User: My target is a pyridoxamine 5'-phosphate oxidase putative domain-containing protein from Candidatus Marsarchaeota, possibly just one domain of it.

Target sequence: MVFIVSKYEDLDNFLAQHHKDYSIWLTTYGRKTGKPRLVQIWFAYVNGEFYILARHGLNAWWAKNIVKNKNVIVNIGGRAVRGTAEVLDDKELTDEVWRYYKGKYRFYPQIYIFSWAKRKLIRIAFDLQ

Starting minibinder, 63 residues: EEILEKIAKELEEITKKMKGLKSIKEYKKVAKEVKKRFLKKYGVEIEFSEEGLAYLKIEKGLD

Predicted starting complex, target first:
């Protein structure tokens, strides 16, 4: 069905159109309360995959939340897209995404003055609904 | 679901408004107000990243 294929490719095209956006809003769910919590954060859409580098690694509250409940919502370009987050332990891929971050955010001082040594790679796989 | 889309559009407008602010003091004030409003209106805790504050401080030459 052309409709089904168009819906899936529509999301991919939408994410590609917004890959240069400054930030997204990530919704995670509290470990104890289950309540939604939002954070504004940088992201990368690279090679058709959606990534976040957690600057504080798993010390960040939102990163701890996704370890307990991988269900997330990404707000990008005025859309809310549901997905699942996975913490990856892949140095080569993490370094690749980090290089993308340095290019994308090269005009923003946070890329230079903050430490990214504890960075952890998170990949978000979006639901089809 | 419609609540999530309403929040998404509101967040986009907030992001645009905050990038237009001329001082760190104004940024922090607006962020605090938005955080209080989202918690009261939607029961949602919201956090504005350090990335936003550093952007205003360095790129725009603000304290």
């Amino acid at each position: 069905m052309v409709f089904i294929v168009s819906k899936y490719e529509d999301l991919d095209n939408f994410l590609a159109q917004h890959h240069k956006d400054y930030s997204i809003w990530l919704t995670t769910y509290g470990r104890k309360t289950g309540k939604p919590r939002l954070v504004q954060i940088w992201f990368a859409y690279v090679n058709g995959e959606f990534y976040i580098l957690a600057r504080h690694g798993l010390n960040a509250w939102w990163a701890k939340n996704i370890v307990k409940n991988k269900n997330v919502i990404v707000n990008i370009g005025g859309r809310a897209v549901r997905g699942t987050a996975e913490v990856l332990d892949d140095k080569e891929l993490t370094d690749e995404v980090w290089r993308y971050y340095k290019g994308k955010y090269r005009f923003y001082p946070q890329i230079y003055i903050f430490s990214w040594a504890k960075r952890k790679l998170i990949r978000i796989a979006f639901d089809l609904q | 679901e419609e609540i999530l889309e309403k929040i998404a559009k509101e967040l986009e407008e907030i992001t645009k408004k905050m990038k237009g602010l001329k001082s760190i003091k104004e940024y922090k004030k607006v962020a605090k107000e938005v955080k209080k409003r989202f918690l009261k209106k939607y029961g949602v805790e919201i956090e504005f990243s350090e990335e936003g504050l550093a952007y205003l401080k360095i790129e725009k030459g603000l304290d």

What is the site like?

Expert: Its strands mix hydrophobic residues, such as Trp25 and Leu38, with polar Gln40 and Asn75 and basic Arg37 and Arg82. Target loops supply Tyr22, Arg55, Gly77 and Gly78, and a helix adds Phe107 and Tyr108. All structures and outcomes here are a model's predictions, plausible guesses rather than measurements.

User: What do the binder mutations p.Leu4Tyr and p.Phe48Ile do?

Expert: This variant ranks lower, so the start remains the working design. Binder helix 1 gains an aromatic ring while a loop loses one. Neither design is placed reliably on the target, so contacts cannot explain the drop.

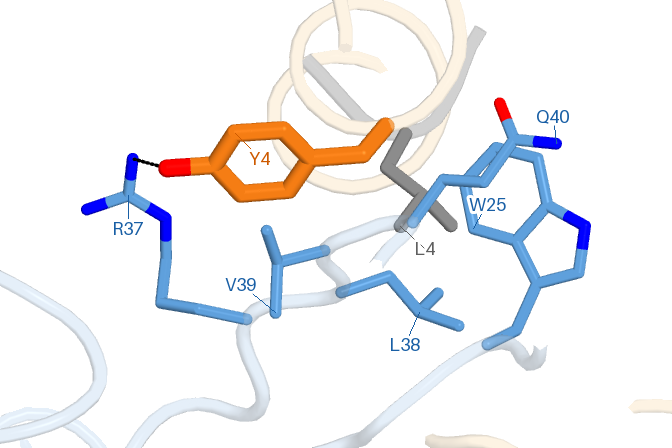
p.Leu4Tyr with the old binder laid onto the new pose, showing the old side chain in gray, the new in orange, and target residues including Trp25 and Leu38 in blue. Dashes in these pictures mark polar contacts in a single prediction; the text follows the consensus of the predictions, so the two can differ.

User: What about p.Glu12Gln, p.Glu45Ala and p.Glu50Asp?

Expert: They are predicted to be harmless, ranking about level with the start, and are not kept. The binder's Gln12 rests against target Gly78, its Ala45 forms a backbone hydrogen bond with target Leu38, and its Asp50 grazes target Gln110.

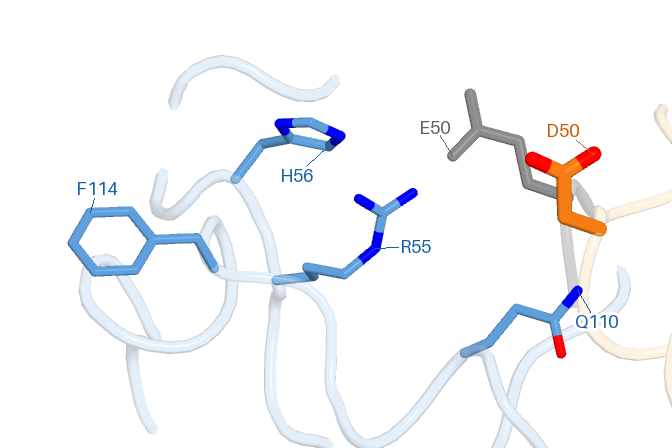
p.Glu50Asp with target Arg55, His56, Gln110 and Phe114.

User: And p.Glu12Tyr with p.Ala54Val?

Expert: This variant ranks far higher and becomes the working design. Where the start has no dependable placement, binder Tyr12 in helix 1 now lies over target Gly77 and Gly78, and binder Val54 in helix 3 meets target Gln110 and Phe114. Glycines leave backbone exposed for a flat ring to cover, and valine adds nonpolar surface, so either mutation could contribute.

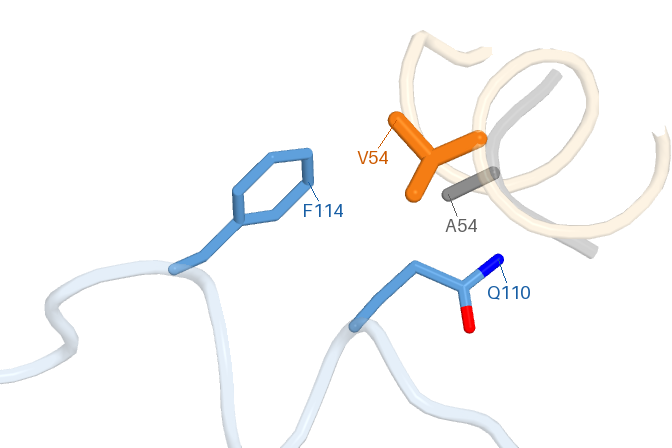
p.Ala54Val with target Gln110 and Phe114.

User: How do p.Thr15Val and p.Val44Phe fare?

Expert: The pair ranks lower. Binder Thr15 hydrogen-bonds to target Trp25, whereas valine, lacking the hydroxyl, only leans against it. That loss may outweigh the wider reach of binder loop residue 44, which now touches target Pro36 as well as Leu38.

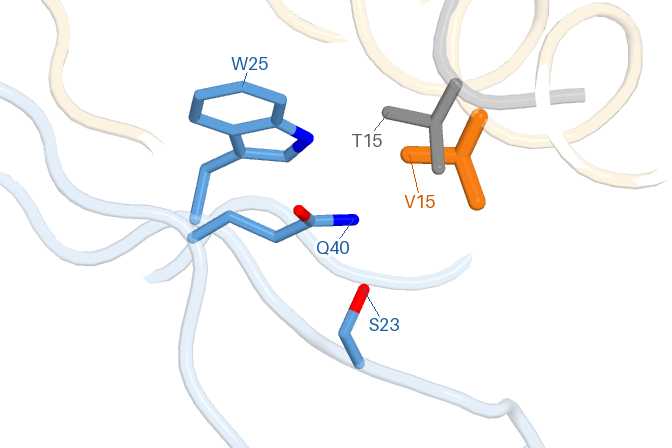
p.Thr15Val with target Ser23, Trp25 and Gln40.

User: What of p.Lys29Glu, p.Val34Ser and p.Asp63Asn?

Expert: Together they are predicted to be harmful. None of these positions holds a consistent target contact before or after, so the interface offers no explanation. Serine might destabilize binder helix 2.

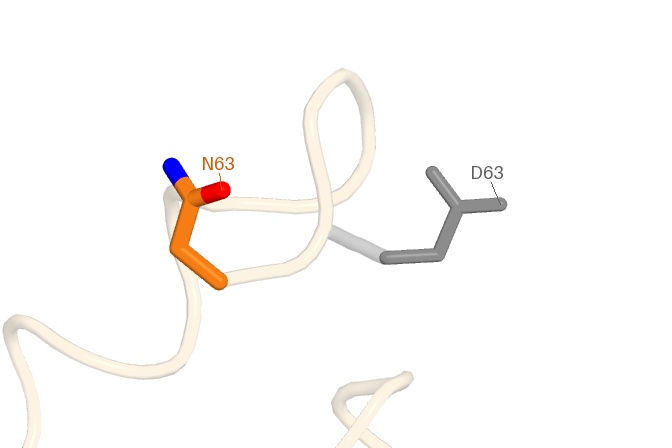
p.Asp63Asn with the old binder laid onto the new pose and no target residue close enough to draw.

User: And p.Phe48Met with p.Ser49Asn?

Expert: This variant ranks far lower. In the binder's loop, Met48 retains phenylalanine's contact with target Trp25, but Asn49 loses serine's packing and hydrogen bond with target Gln40. Binder helix 3 also trades contacts, leaving target Trp42 and Tyr108. A small serine may help seat this segment.

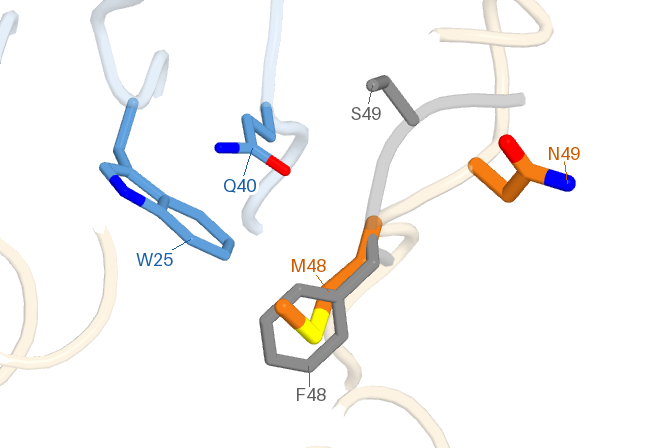
p.Phe48Met and p.Ser49Asn with target Trp25 and Gln40.

User: What happens with p.Tyr12Lys, p.Glu45Ser and p.Val54Glu?

Expert: The combination ranks lower. Binder residue 12 loses target Gly77, and binder residue 54 loses target Phe114, suggesting that flexible, charged side chains cover these patches less well. Binder Ser45 preserves glutamate's contacts with target Arg37 and Leu38.

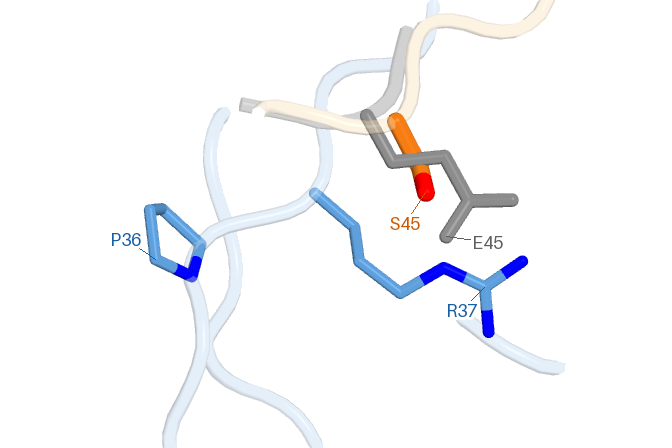
p.Glu45Ser with target Pro36 and Arg37.

User: How about p.Ala8Gly and p.Glu45Leu?

Expert: They are predicted to be harmful. Binder Ala8 nestles against target Asn75, Arg79 and Ala80, while glycine only brushes Asn75. Losing the methyl group may cost both packing and helix stability. Binder Leu45 keeps that position's existing contacts.

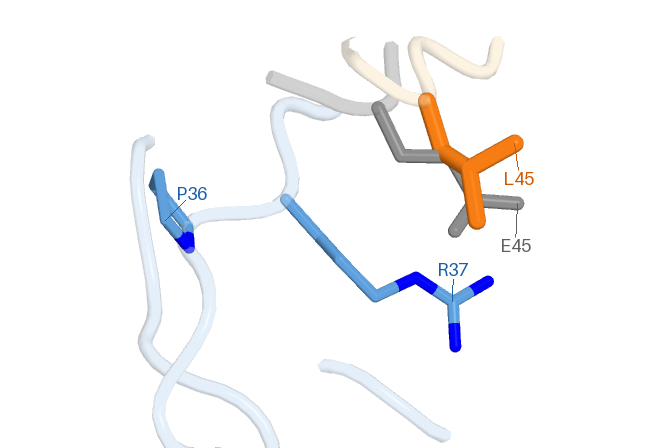
p.Glu45Leu with target Pro36 and Arg37.

User: And p.Ala8Thr, p.Gly43Ile and p.Tyr55Thr?

Expert: This variant ranks far lower and cannot be placed reliably. Threonine may crowd binder Ala8's niche, the binder loop may need glycine's flexibility, and binder residue 55 loses the ring that meets target Tyr108. These possibilities cannot be separated.

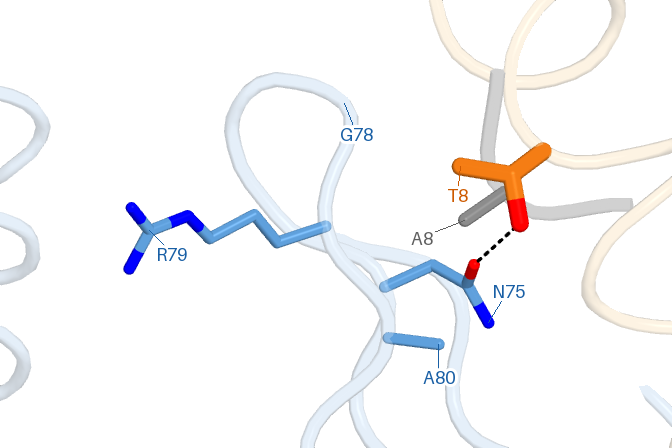
p.Ala8Thr with target Asn75, Gly78, Arg79 and Ala80.

User: What do p.Ile7Asn, p.Ala8Glu and p.Val54Leu give?

Expert: They are predicted to be very harmful, leaving the binder's placement uncertain. Helix 1 gains polar groups where its Ile7 skims target Leu38 and its Ala8 fits closely, which may disrupt that face. Leucine also adds bulk where binder Val54 meets target Gln110 and Phe114.

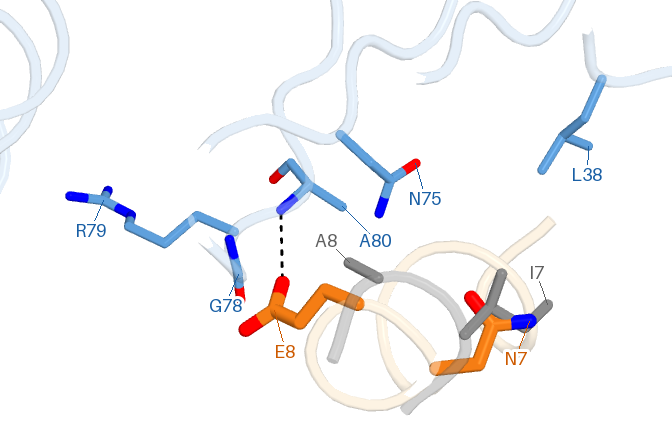
p.Ala8Glu and p.Ile7Asn with target Leu38, Asn75, Arg79 and Ala80.

User: What about p.Tyr12Glu with p.Ile58Thr?

Expert: The pair ranks lower. Back as glutamate, binder residue 12 touches target Gly78 but loses Gly77, while binder Thr58 in helix 3 gives up isoleucine's contact with target Pro109. Reduced packing at both spots is a plausible cause.

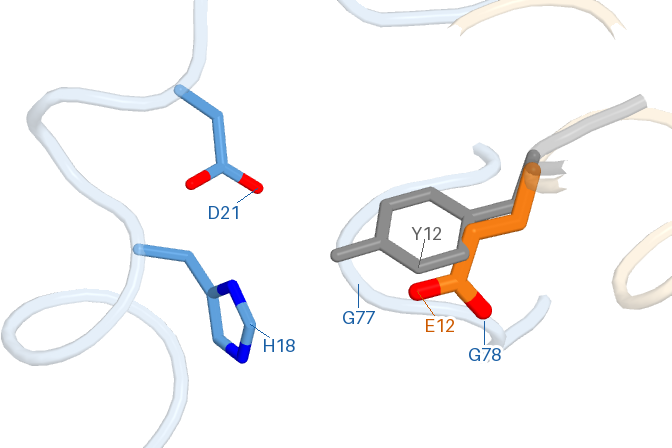
p.Tyr12Glu with target His18, Asp21, Gly77 and Gly78.

User: And p.Tyr12Glu with p.Leu21Phe and p.Val54Lys?

Expert: This variant ranks far lower, with no trustworthy placement. Charged residues replace the binder's Tyr12 and Val54, probably undoing their packing. Binder Leu21 has no lasting target contact beforehand, so its part is unclear.

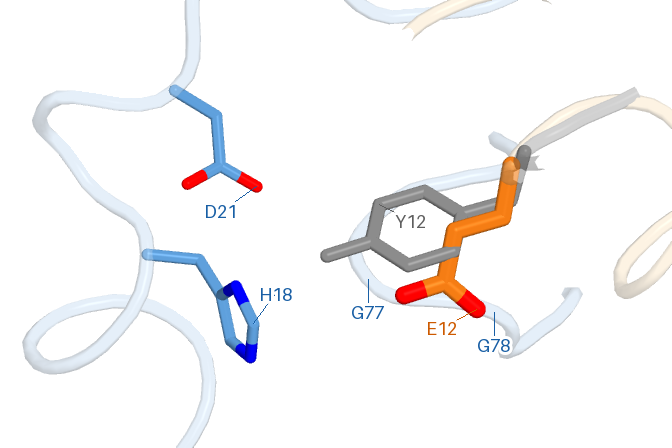
p.Tyr12Glu shown with target Gly77, Gly78, His18 and Asp21.

User: How do p.Leu4Glu, p.Lys19Glu and p.Asp63Asn fare?

Expert: They are predicted to be helpful, and all join the working design. Binder Glu4 keeps leucine's contact with target Ile73 and adds a salt bridge to target Arg82. Binder Glu19 reaches target Tyr22, which lysine does not, while binder Asn63 stays out of contact. The new charge pair is a likely contributor, though it is not isolated.

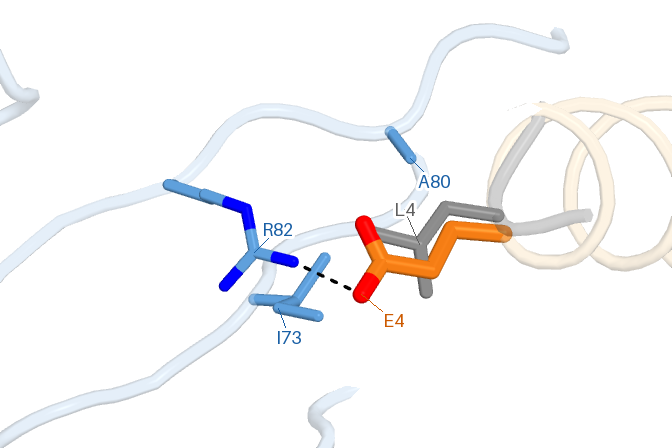
p.Leu4Glu with target Ile73, Ala80 and Arg82.

User: What of p.Glu5Arg, p.Ala8Leu and p.Val54Phe?

Expert: This variant ranks far lower. Binder Arg5 loses glutamate's light touch on target residues 78 to 80, and binder Leu8 keeps target Asn75 but loses Arg79 and Ala80, perhaps because it is too large. Binder Phe54 only grazes target Tyr22 and Gln110, adding little to valine's now faint contact.

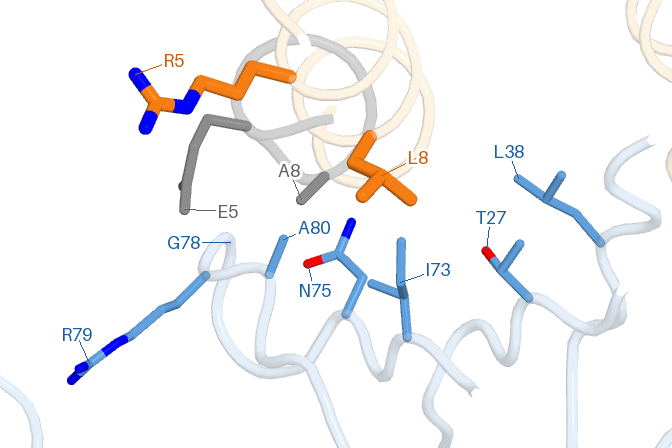
p.Ala8Leu and p.Glu5Arg with target residues including Ile73, Asn75, Arg79 and Ala80.

User: And p.Ala8Glu with p.Ile58Thr?

Expert: The pair is predicted to be very harmful. Binder Glu8 hydrogen-bonds to the backbone of target Ala80 but loses target Asn75. Binder Thr58 adds a hydrogen bond to target Phe107's backbone but loses target Pro109. The new bonds may not repay the lost packing and the cost of removing water from polar groups.

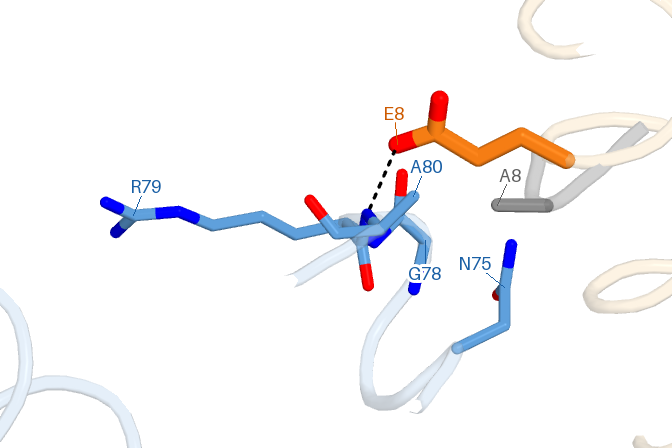
p.Ala8Glu with target Asn75, Gly78, Arg79 and Ala80.

User: What happens with p.Glu45Trp, p.Phe48Tyr and p.Ile58Leu?

Expert: The combination ranks far lower. In this working design, binder Glu45 forms a salt bridge with target Arg37, and tryptophan keeps the packing without the charge. Binder Tyr48 and Leu58 retain their predecessors' contacts, making the lost bridge a suspect, though their altered shapes could also matter.

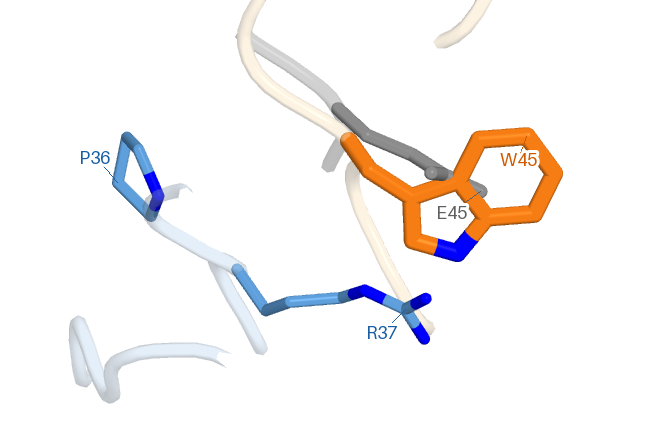
p.Glu45Trp with target Pro36 and Arg37.

User: How about p.Glu5Arg, p.Glu50Asp and p.Leu53Phe?

Expert: This variant ranks far lower. Glancing contacts in helix 3 give way to a salt bridge from binder Asp50 to target Arg55 and contacts from binder Phe53 to target Tyr22 and Gln110, gains that do not explain the result. However, binder Tyr55 loses target Gln110, and binder Arg5 disengages, possibly repelled by target Arg79.

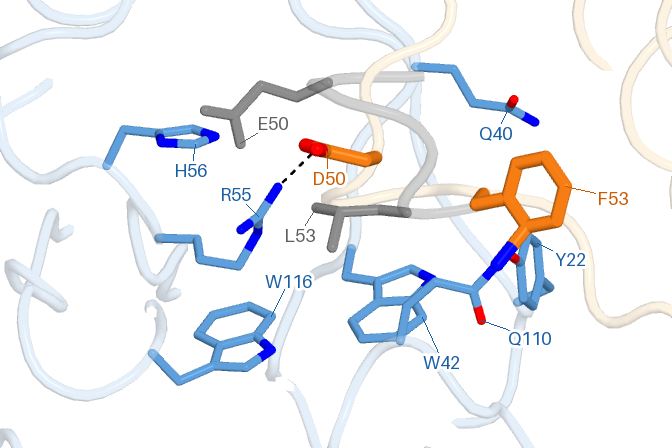
p.Leu53Phe and p.Glu50Asp with target residues including Tyr22, Arg55 and Gln110.

User: And p.Lys9Arg with p.Thr15Asn?

Expert: The pair ranks higher and joins the working design. Binder Asn15 keeps threonine's hydrogen bond to target Trp25, rests against that ring, and adds bonds to target Gln40 and the Ser23 backbone. Binder Arg9, like lysine, only skims target Gly78. The pose shifts, bringing binder Leu11 onto target Leu38 and Asn75 and moving binder Glu4 from target Ile73 to Ala80. Asparagine's amide, both donor and acceptor, plausibly helps, but neither mutation appears alone.

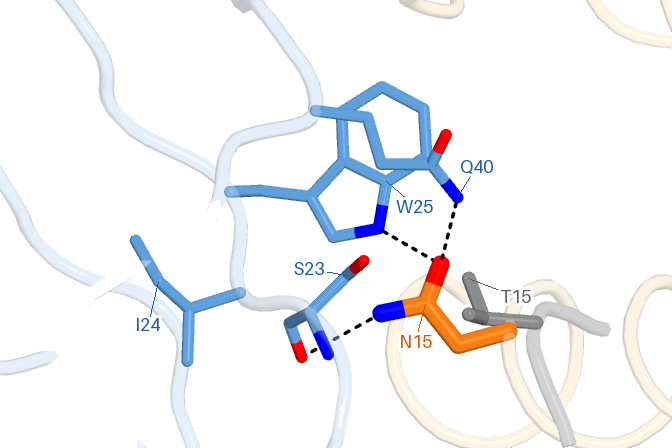
p.Thr15Asn with target Ser23, Ile24, Trp25 and Gln40.

User: Which design is best overall?

Expert: This working design, which ranks far higher than the start and has a confidently predicted interface. It carries p.Leu4Glu, p.Lys9Arg, p.Glu12Tyr, p.Thr15Asn, p.Lys19Glu, p.Ala54Val and p.Asp63Asn.

Its sequence: EEIEEKIARELYEINKKMEGLKSIKEYKKVAKEVKKRFLKKYGVEIEFSEEGLVYLKIEKGLN

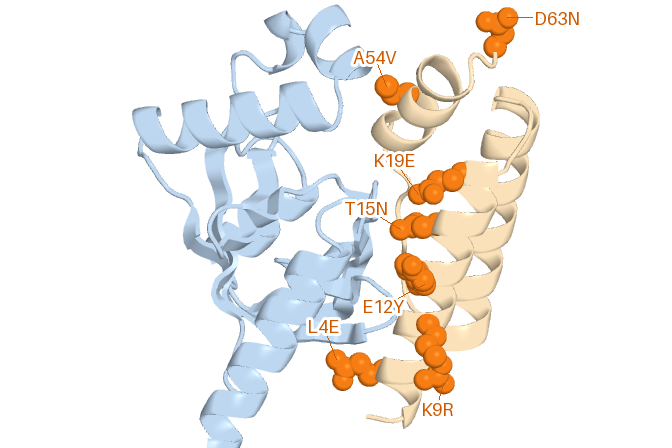
The whole complex, with the target pale blue, the binder pale orange, and side chains that differ from the start as orange spheres.

User: What does this target want from a binder?

Expert: Since the mutations come in groups, preferences at single positions are inferences. On binder helix 1, the predictions favor an acid at 4 for target Arg82, a small alanine at 8 against target Arg79 and Ala80, tyrosine at 12 over the target's glycine pair, and a hydrogen-bonding amide at 15 beside target Trp25. The binder's hydrophobic Leu11, Ile46 and Phe48 also gather around that tryptophan.

In the binder's loop, they favor backbone pairing of residues 45 and 47 with the target strand at Leu38 and Gln40, an acid at 45 for target Arg37, and serine at 49. In binder helix 3, they favor a compact valine at 54 and isoleucine at 58, both ending up against target Tyr108, with binder Glu50 paired to target Arg55.

The predictions argue against enlarging or shrinking binder Ala8, putting charges at binder positions 12 or 54, placing arginine at 5, and trading nonpolar packing for an extra hydrogen bond.